The binder, a nanobody, covered a strand-built surface of a secreted Streptomyces protein, where aromatic and aliphatic side chains lay beside acidic ones and a loop ran along the edge. The target sequence may represent only one domain.

Target: MSLQTRKKNVLRSLGVLAAASALTLGLSGTAQAVPGWWIGWTSDAECGSARGLYGYWKDGTAQGKPFYDTEWDFDVHSYCANTSVSLYTKYKKWTGSKWVDYTRSYHRISAAGSGNNVADVRLYVCKVGVASSCGLIRPE

Starting nanobody: QVQLVESGGALVQPGGSLRLSCAASGFPVSLAFSRWYRQAPGKEREWVAGMFARTRKTSYEDSVKGRFTISRDDARNTVYLQMNSLKPEDTAVYYCNVLRWGEYWGQGTQVTVSS

Co-folded model of the target and the binder:
């Protein structure tokens, strides 16, 4: 039977648990995709959530580090008055000649989109402009 | 009701080719991640190939890369697996899988590659 059924039934009751890094799972294996339900909550577990699909396929290797193509499509919700909530990412990018590190700040992204030549991708749901509100999005 | 029906599995000699089809009903395949899995006797089901929904970018398990091609015809709501240069090791039941609002599987189609 599926993991989807178990995760679905516990979603609301577990929303306040401390986040652990789940996206590092995408670095394992060969040209594998792990598309599935991904979910995250803002750090307060009340004002924002994101749920949806995230997928990644290995596209190559540079300097011993694999890089990926990605695609995502999330439902992003804000539950508090006067509060905007959005998706953010941290990642590294292979430019064709070097790795560029985009892990030092949160980079706002659309609820649906795609990426290429990226590694060490983390997805977050955050209140806009409030870095302390960011919560990690991980497999459901 | 979401339904996936695979077809095209057959007995073929090594070096031959087959095209598997996965006809979907109940939702458009263009909105889902599409995947093919296979299961050989006595083994666990393993991922073979995948395709993103919007960008259609693809990826393959190493042993099939360069020989197998996943594709999709949105007008016919059908996912395909073109299998070339078949080997005895490719003998398995092949399953179509789609994921968007749920994970759905077909019944499987048998591919047998024997000399």
């Amino acid at each position: 039977m599926s993991l989807q059924t178990r995760k679905k039934n516990v979603l609301r009751s577990l929303g306040v648990l401390a986040a652990a890094s789940a996206l590092t799972l995408g670095l394992s294996g060969t040209a594998q995709a792990v598309p599935g339900w991904w979910i995250g909550w803002t750090s307060d577990a009340e004002c924002g959530s994101a749920r949806g699909l995230y997928g990644y396929w290995k596209d190559g290797t540079a300097q011993g580090k694999p890089f990926y193509d990605t695609e995502w499509d999330f439902d992003v919700h804000s539950y508090c008055a006067n509060t905007s909530v959005s998706l953010y990412t941290k990642y590294k990018k292979w430019t064709g000649s070097k790795w560029v590190d985009y892990t030092r700040s949160y980079h706002r992204i659309s609820a649906a989109g795609s990426g290429n030549n990226v590694a060490d991708v983390r997805l977050y749901v955050c209140k806009v402009g409030v870095a302390s509100s960011c919560g990690l999005i991980r497999p459901e | 009701q979401v339904q996936l029906v695979e077809s095209g599995g057959a007995l073929v000699q090594p070096g031959g080719s087959l095209r598997l089809s996965c006809a979907a009903s109940g939702f458009p395949v263009s909105l889902a991640f599409s995947r093919w899995y296979r299961q050989a006797p006595g083994k666990e089901r393993e991922w073979v190939a995948g395709m993103f929904a919007r960008t259609r970018k693809t990826s393959y398990e190493d042993s099939v890369k360069g020989r197998f091609t996943i594709s999709r015809d949105d007008a016919r709501n059908t996912v395909y697996l073109q299998m070339n240069s078949l080997k005895p090791e490719d003998t398995a039941v092949y399953y179509c899988n789609v994921l968007r609002w749920g994970e759905y599987w077909g019944q499987g189609t048998q591919v047998t590659v024997s000399s």

All structures and effects on binding described here came from prediction, not from experiment. Residues are numbered sequentially along each chain, without an antibody numbering scheme. Substitutions were always in the binder, and each design was compared with the parent, the best design up to that point.

At the start, CDR1 lay against target Leu53 to Gly55, CDR2 engaged target Trp57 and Asp69 to Glu71, and CDR3 reached target Trp37 and Asp73.

## Design 1

Phe33→Ile + Gly102→Tyr lowered predicted affinity sharply, and the model could not place the binder reliably. In CDR1, Phe33 had rested on target Leu53, Tyr54, Gly55 and Glu71, while Gly102 in CDR3 only grazed target Trp37. Either losing the flat ring or adding bulk at the glycine could have been responsible.

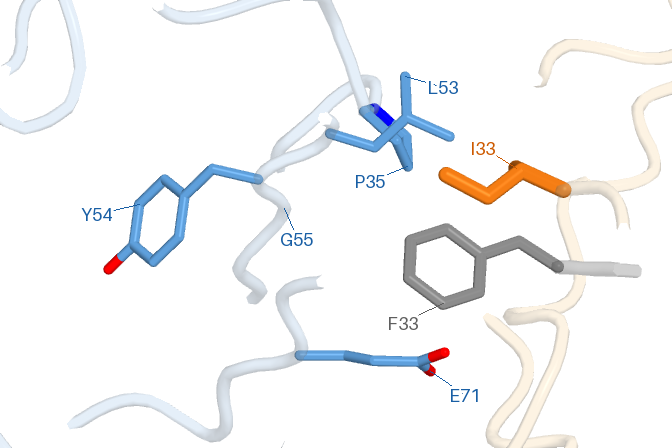
Phe33→Ile near target Leu53, Tyr54, Gly55 and Glu71, with the old side chain gray, the new one orange and target residues blue. Only one of the repeated predictions is pictured each time, with dashes for its possible hydrogen bonds; the discussion ignores those that don't recur across predictions.

## Design 2

Arg100→Lys + Gly102→Glu ranked higher and became the parent. In CDR3, lysine kept the salt bridge to target Asp73 but packed against target Leu53 instead of the aspartate. Glu102 remained marginal to target Trp37, and binder Phe33 lost contact with target Tyr54. These small changes did not clearly explain the gain.

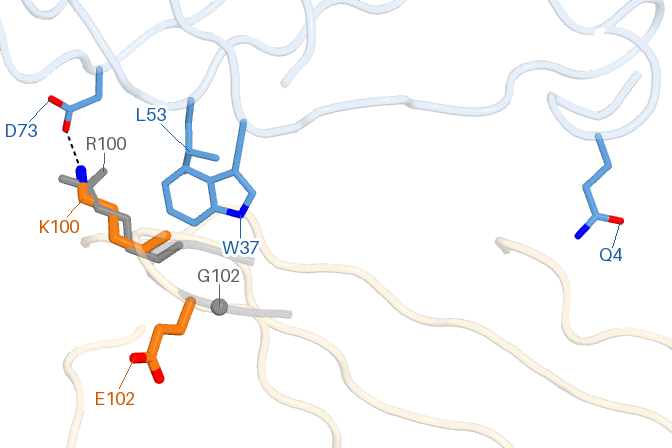
Arg100→Lys + Gly102→Glu with target Trp37, Leu53 and Asp73.

## Design 3

With Arg54→Lys + Lys100→Ser, predicted affinity fell steeply, leaving no dependable pose. Arg54 in CDR2 had packed on target Glu71, Ala112 and Gly113 and hydrogen-bonded to the backbone of target Trp72 and Gly113. Lysine keeps the charge but lacks arginine's broad hydrogen-bonding group, and serine cannot form the salt bridge to target Asp73.

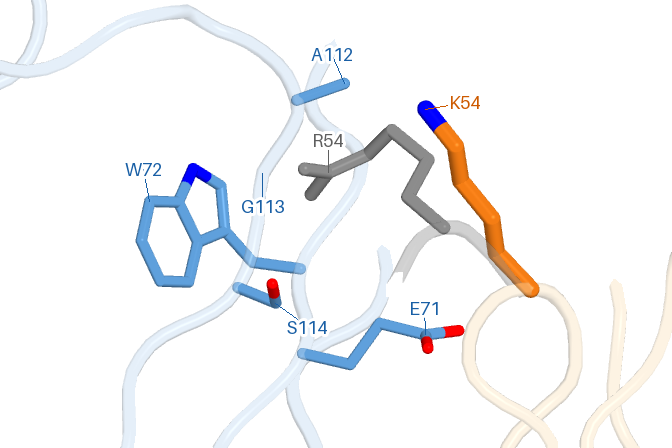
Arg54→Lys beside target Glu71, Trp72, Ala112 and Gly113.

## Design 4

Met51→Ser + Thr58→Asp ranked far lower, without a credible complex. Both original CDR2 residues had only brushed target Trp57, so lost contacts explained little. They may instead have supported the loop's shape.

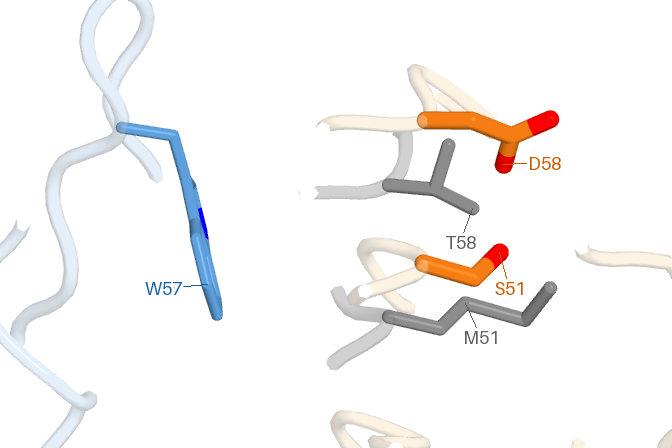
Met51→Ser + Thr58→Asp near target Trp57.

## Design 5

Phe52→Leu + Ser59→Asp caused a large fall in predicted affinity, and the binder's placement became uncertain. Phe52 in CDR2 had covered target Gly55 to Trp57 and Asp69 to Glu71, and Ser59 had touched target Trp57. Leucine offers less surface to this broad patch, while aspartate may have been unwelcome beside the tryptophan ring.

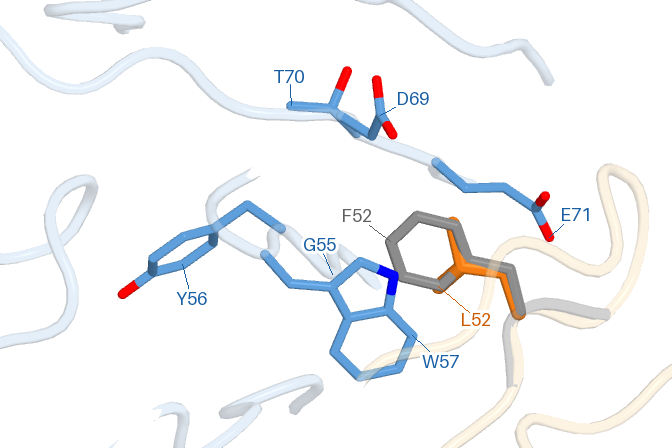
Phe52→Leu laid onto the parent's pose, with target Gly55, Trp57 and Glu71.

## Design 6

Arg54→Leu + Lys100→Arg ranked much lower and yielded no trustworthy pose. Arginine at 100 had already paired with target Asp73 in the starting design. Suspicion therefore fell more on Leu54, whose side chain cannot hydrogen-bond to the target backbone.

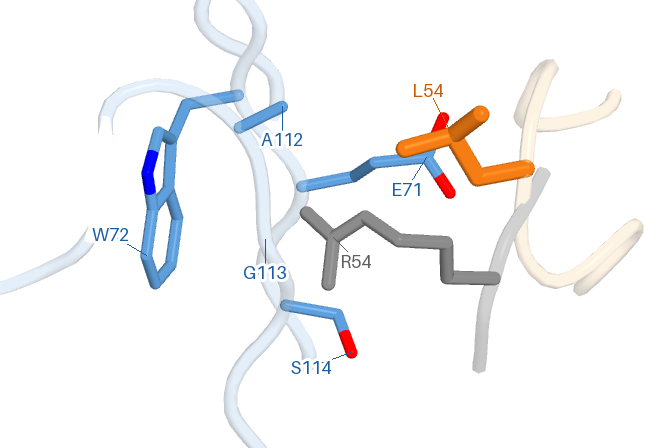
Arg54→Leu beside target Glu71, Trp72 and Gly113.

## Design 7

Predicted affinity dropped far below the parent's with Phe52→Leu + Trp101→Leu, and no reliable arrangement emerged. Trp101 in CDR3 had packed on target Gly52 and Asp75. Both substitutions replaced a ring with a smaller branched group. The recurrence of Leu52 suggested, without proving, that this position needed an aromatic face.

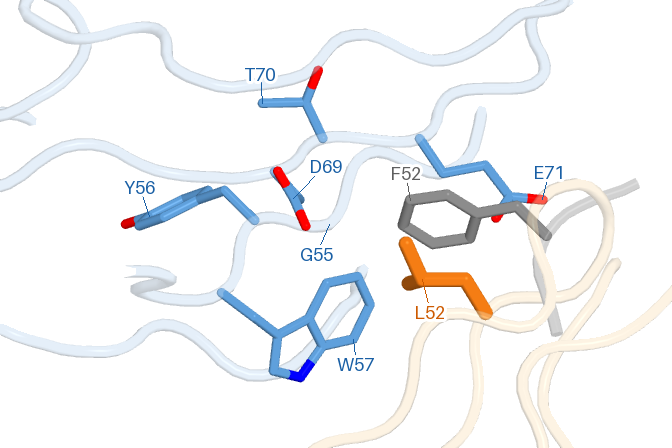
Phe52→Leu among target Gly55, Tyr56, Trp57 and Glu71.

## Design 8

Phe52→Trp + Trp101→Arg raised predicted affinity and was carried forward. The pose shifted. Trp52 kept target Gly55, Trp57 and Glu71, left Tyr56, Asp69 and Thr70, and spread onto Ala33, Pro35, Leu53 and Tyr54. It also hydrogen-bonded to the backbone of target Ala33, which a phenylalanine ring cannot do. Arg101 added a salt bridge to target Asp75, where tryptophan had merely packed.

Binder Thr55 and Lys57 settled against target Trp57, while binder Phe33 left target Leu53 and Glu71 and binder Arg35 lost its hydrogen bond to target Pro35. Both the larger ring and the new charge plausibly helped, but their effects were not separated.

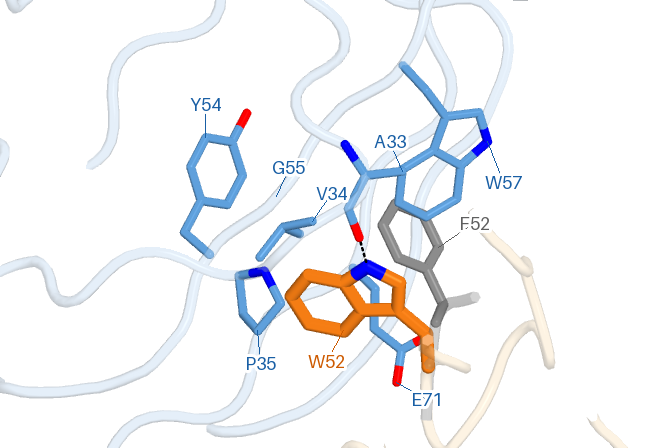
Phe52→Trp with target Ala33, Pro35, Gly55, Trp57 and Glu71.

## Design 9

Ala53→Leu + Leu99→Met ranked far below the new parent, with the complex poorly defined. Ala53 in CDR2 had hydrogen-bonded through its backbone to target Glu71, and Leu99 in CDR3 had packed on target Trp37 and Leu53. Added bulk may have crowded the former site, or flexible methionine may have fitted the latter less well.

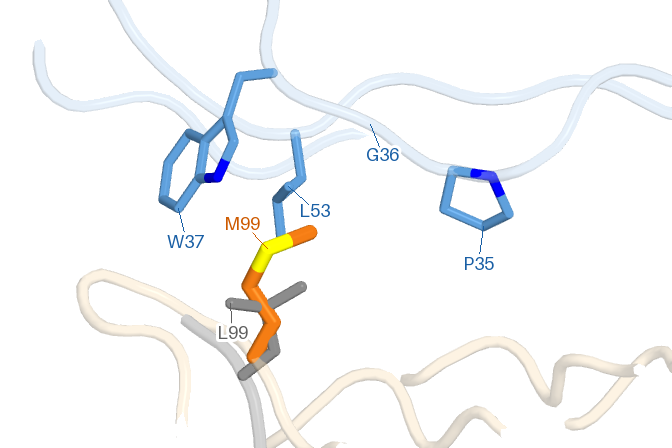
Leu99→Met near target Pro35, Trp37 and Leu53.

## Design 10

A steep fall in predicted affinity followed Arg54→Glu + Leu99→Pro. Glu54 retained the backbone hydrogen bond to target Glu71 and bonded to target Ser114, but lost arginine's packing and placed a negative charge near Glu71. Pro99 kept target Trp37 but not Leu53. Repulsion and reduced packing probably outweighed the new bonds.

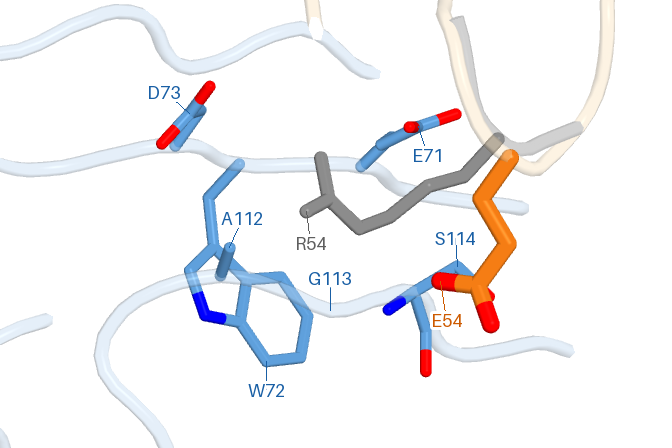
Arg54→Glu with target Glu71, Gly113 and Ser114.

## Design 11

Phe33→Asn + Arg101→Asn ranked much lower, in a shifted pose. Asn33 still touched target Pro35, as the ring had. Asn101 hydrogen-bonded to target Asp75 in place of the salt bridge, a neutral interaction likely to be weaker. A salt bridge gained between binder Lys57 and target Asp69 did not compensate.

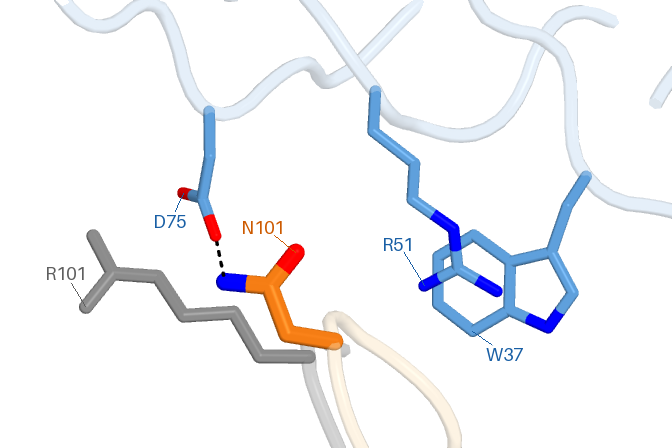
Arg101→Asn near target Trp37, Arg51 and Asp75.

## Design 12

Phe33→Leu + Arg54→Phe reduced predicted affinity greatly. The pose moved, and Leu33 met target Leu53 instead of Pro35. Phe54 reproduced arginine's contacts with target Glu71, Ala112 and Gly113, so packing alone did not explain the fall. Losing the positive charge beside Glu71 may have mattered.

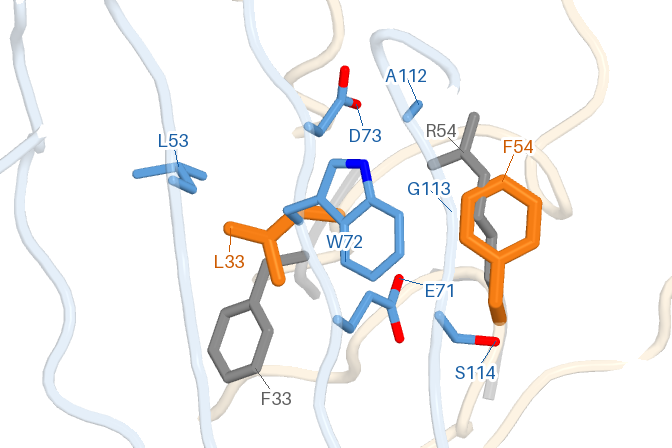
Arg54→Phe + Phe33→Leu with target Leu53, Glu71, Ala112 and Gly113.

## Design 13

For Trp52→Phe + Thr55→Leu, the ranking fell a long way and the pose was unresolved. Restoring phenylalanine removed the indole that bonded to target Ala33. Thr55 in CDR2 had packed on target Trp57 and hydrogen-bonded to Glu71 through both backbone and side chain, and leucine lacks the hydroxyl for this role.

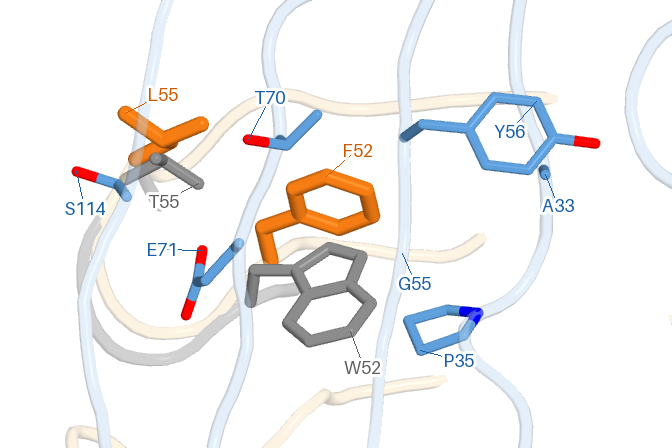
Trp52→Phe + Thr55→Leu near target Ala33, Pro35 and Glu71.

## Design 14

Ala53→Tyr + Thr55→Gln sent predicted affinity sharply down, with no convincing placement. Both original residues had helped hold target Glu71 against the CDR2 backbone. Glutamine is polar but longer than threonine, and tyrosine far larger than alanine, so either might have disturbed this close fit.

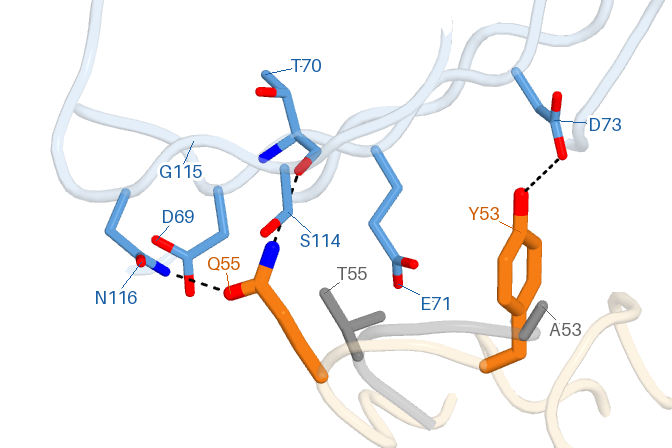
Thr55→Gln + Ala53→Tyr around target Asp69, Glu71 and Asp73.

## Design 15

Ala53→Trp + Arg54→Met ranked far lower. Trp53 packed on target Leu53, Glu71 and Asp73 but lost the backbone hydrogen bond to Glu71. Uncharged Met54 kept its own backbone bond but left target Ala112, and binder Thr55 no longer packed on Glu71. The added nonpolar surface apparently could not repay a looser hold on that glutamate.

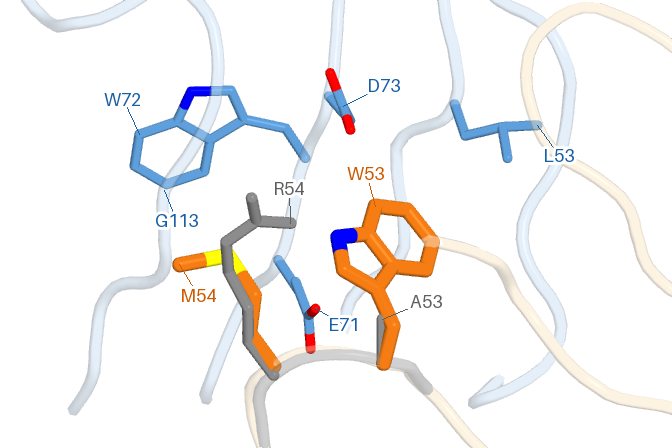
Arg54→Met + Ala53→Trp, with the old binder laid onto the new pose, near target Leu53, Glu71 and Asp73.

## Design 16

Predicted affinity rose with Ser59→Ile + Lys100→Arg, making this the parent. Serine had scarcely reached target Ala33 and Val34, whereas isoleucine packed on both, a nonpolar match for this loop. Arg100 kept the salt bridge to target Asp73 and added packing against it. Either substitution could have supplied the gain.

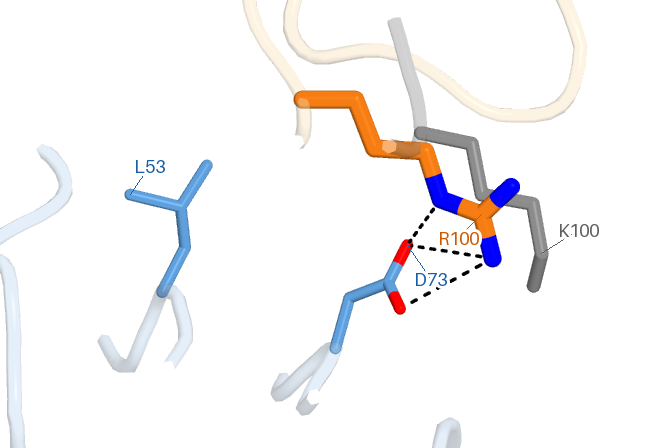
Lys100→Arg with target Leu53 and Asp73.

## Design 17

Arg35→Tyr + Arg101→Ser ranked much lower, and the model found no secure pose. Arg35 in CDR1 had only skimmed target Leu14. Arg101 had formed salt bridges with target Asp73 and Asp75 and hydrogen-bonded to the backbone of Phe74. Short, neutral serine seemed the likelier cause, although a structural role for Arg35 was not excluded.

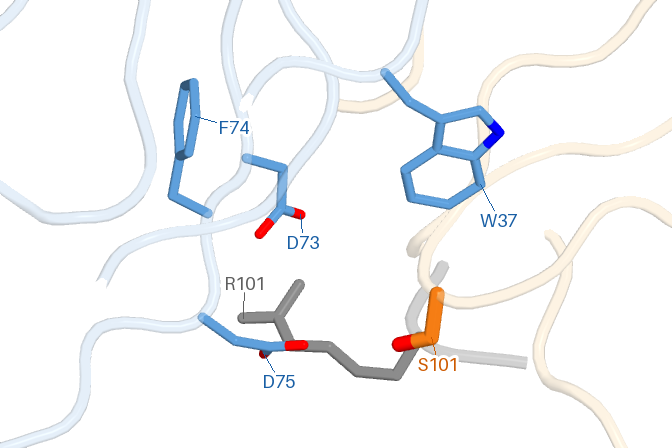
Arg101→Ser beside target Asp73, Phe74 and Asp75.

## Final design and target preferences

Design 16 was the overall best, ranking far above the start with a confidently predicted interface. It carried Phe52→Trp + Ser59→Ile + Trp101→Arg + Gly102→Glu, position 100 having returned to arginine.

Final nanobody: QVQLVESGGALVQPGGSLRLSCAASGFPVSLAFSRWYRQAPGKEREWVAGMWARTRKTIYEDSVKGRFTISRDDARNTVYLQMNSLKPEDTAVYYCNVLRREEYWGQGTQVTVSS

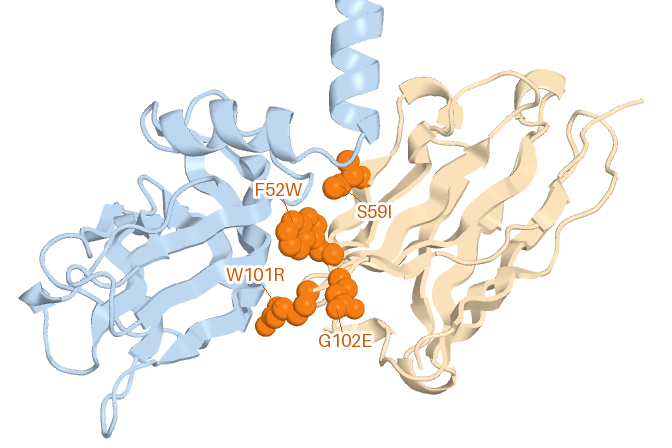
The final complex, with the target pale blue, the binder pale orange and side chains that differ from the start as orange spheres.

Because substitutions came in pairs, the preferences at single positions remain inferences. The predictions favored a large aromatic at binder position 52, with tryptophan spanning target Pro35, Leu53 to Gly55 and Trp57 while bonding to the Ala33 backbone. Around target Glu71 they favored a small residue at binder 53, arginine at 54 and threonine at 55. Target Asp73 and Asp75 were best met by long positive side chains, arginine or lysine at binder 100 and arginine at 101. Nonpolar contacts completed the interface, with binder Ile59 on target Ala33 and Val34, Phe33 on target Pro35, and Leu99 on target Leu53.

The predictions disfavored designs that shrank the rings at binder 33 or 52, enlarged 53 or 55, replaced Arg54, or put small neutral residues at 100 or 101. Even binder Met51 and Thr58, which made little contact, appeared safer left unchanged.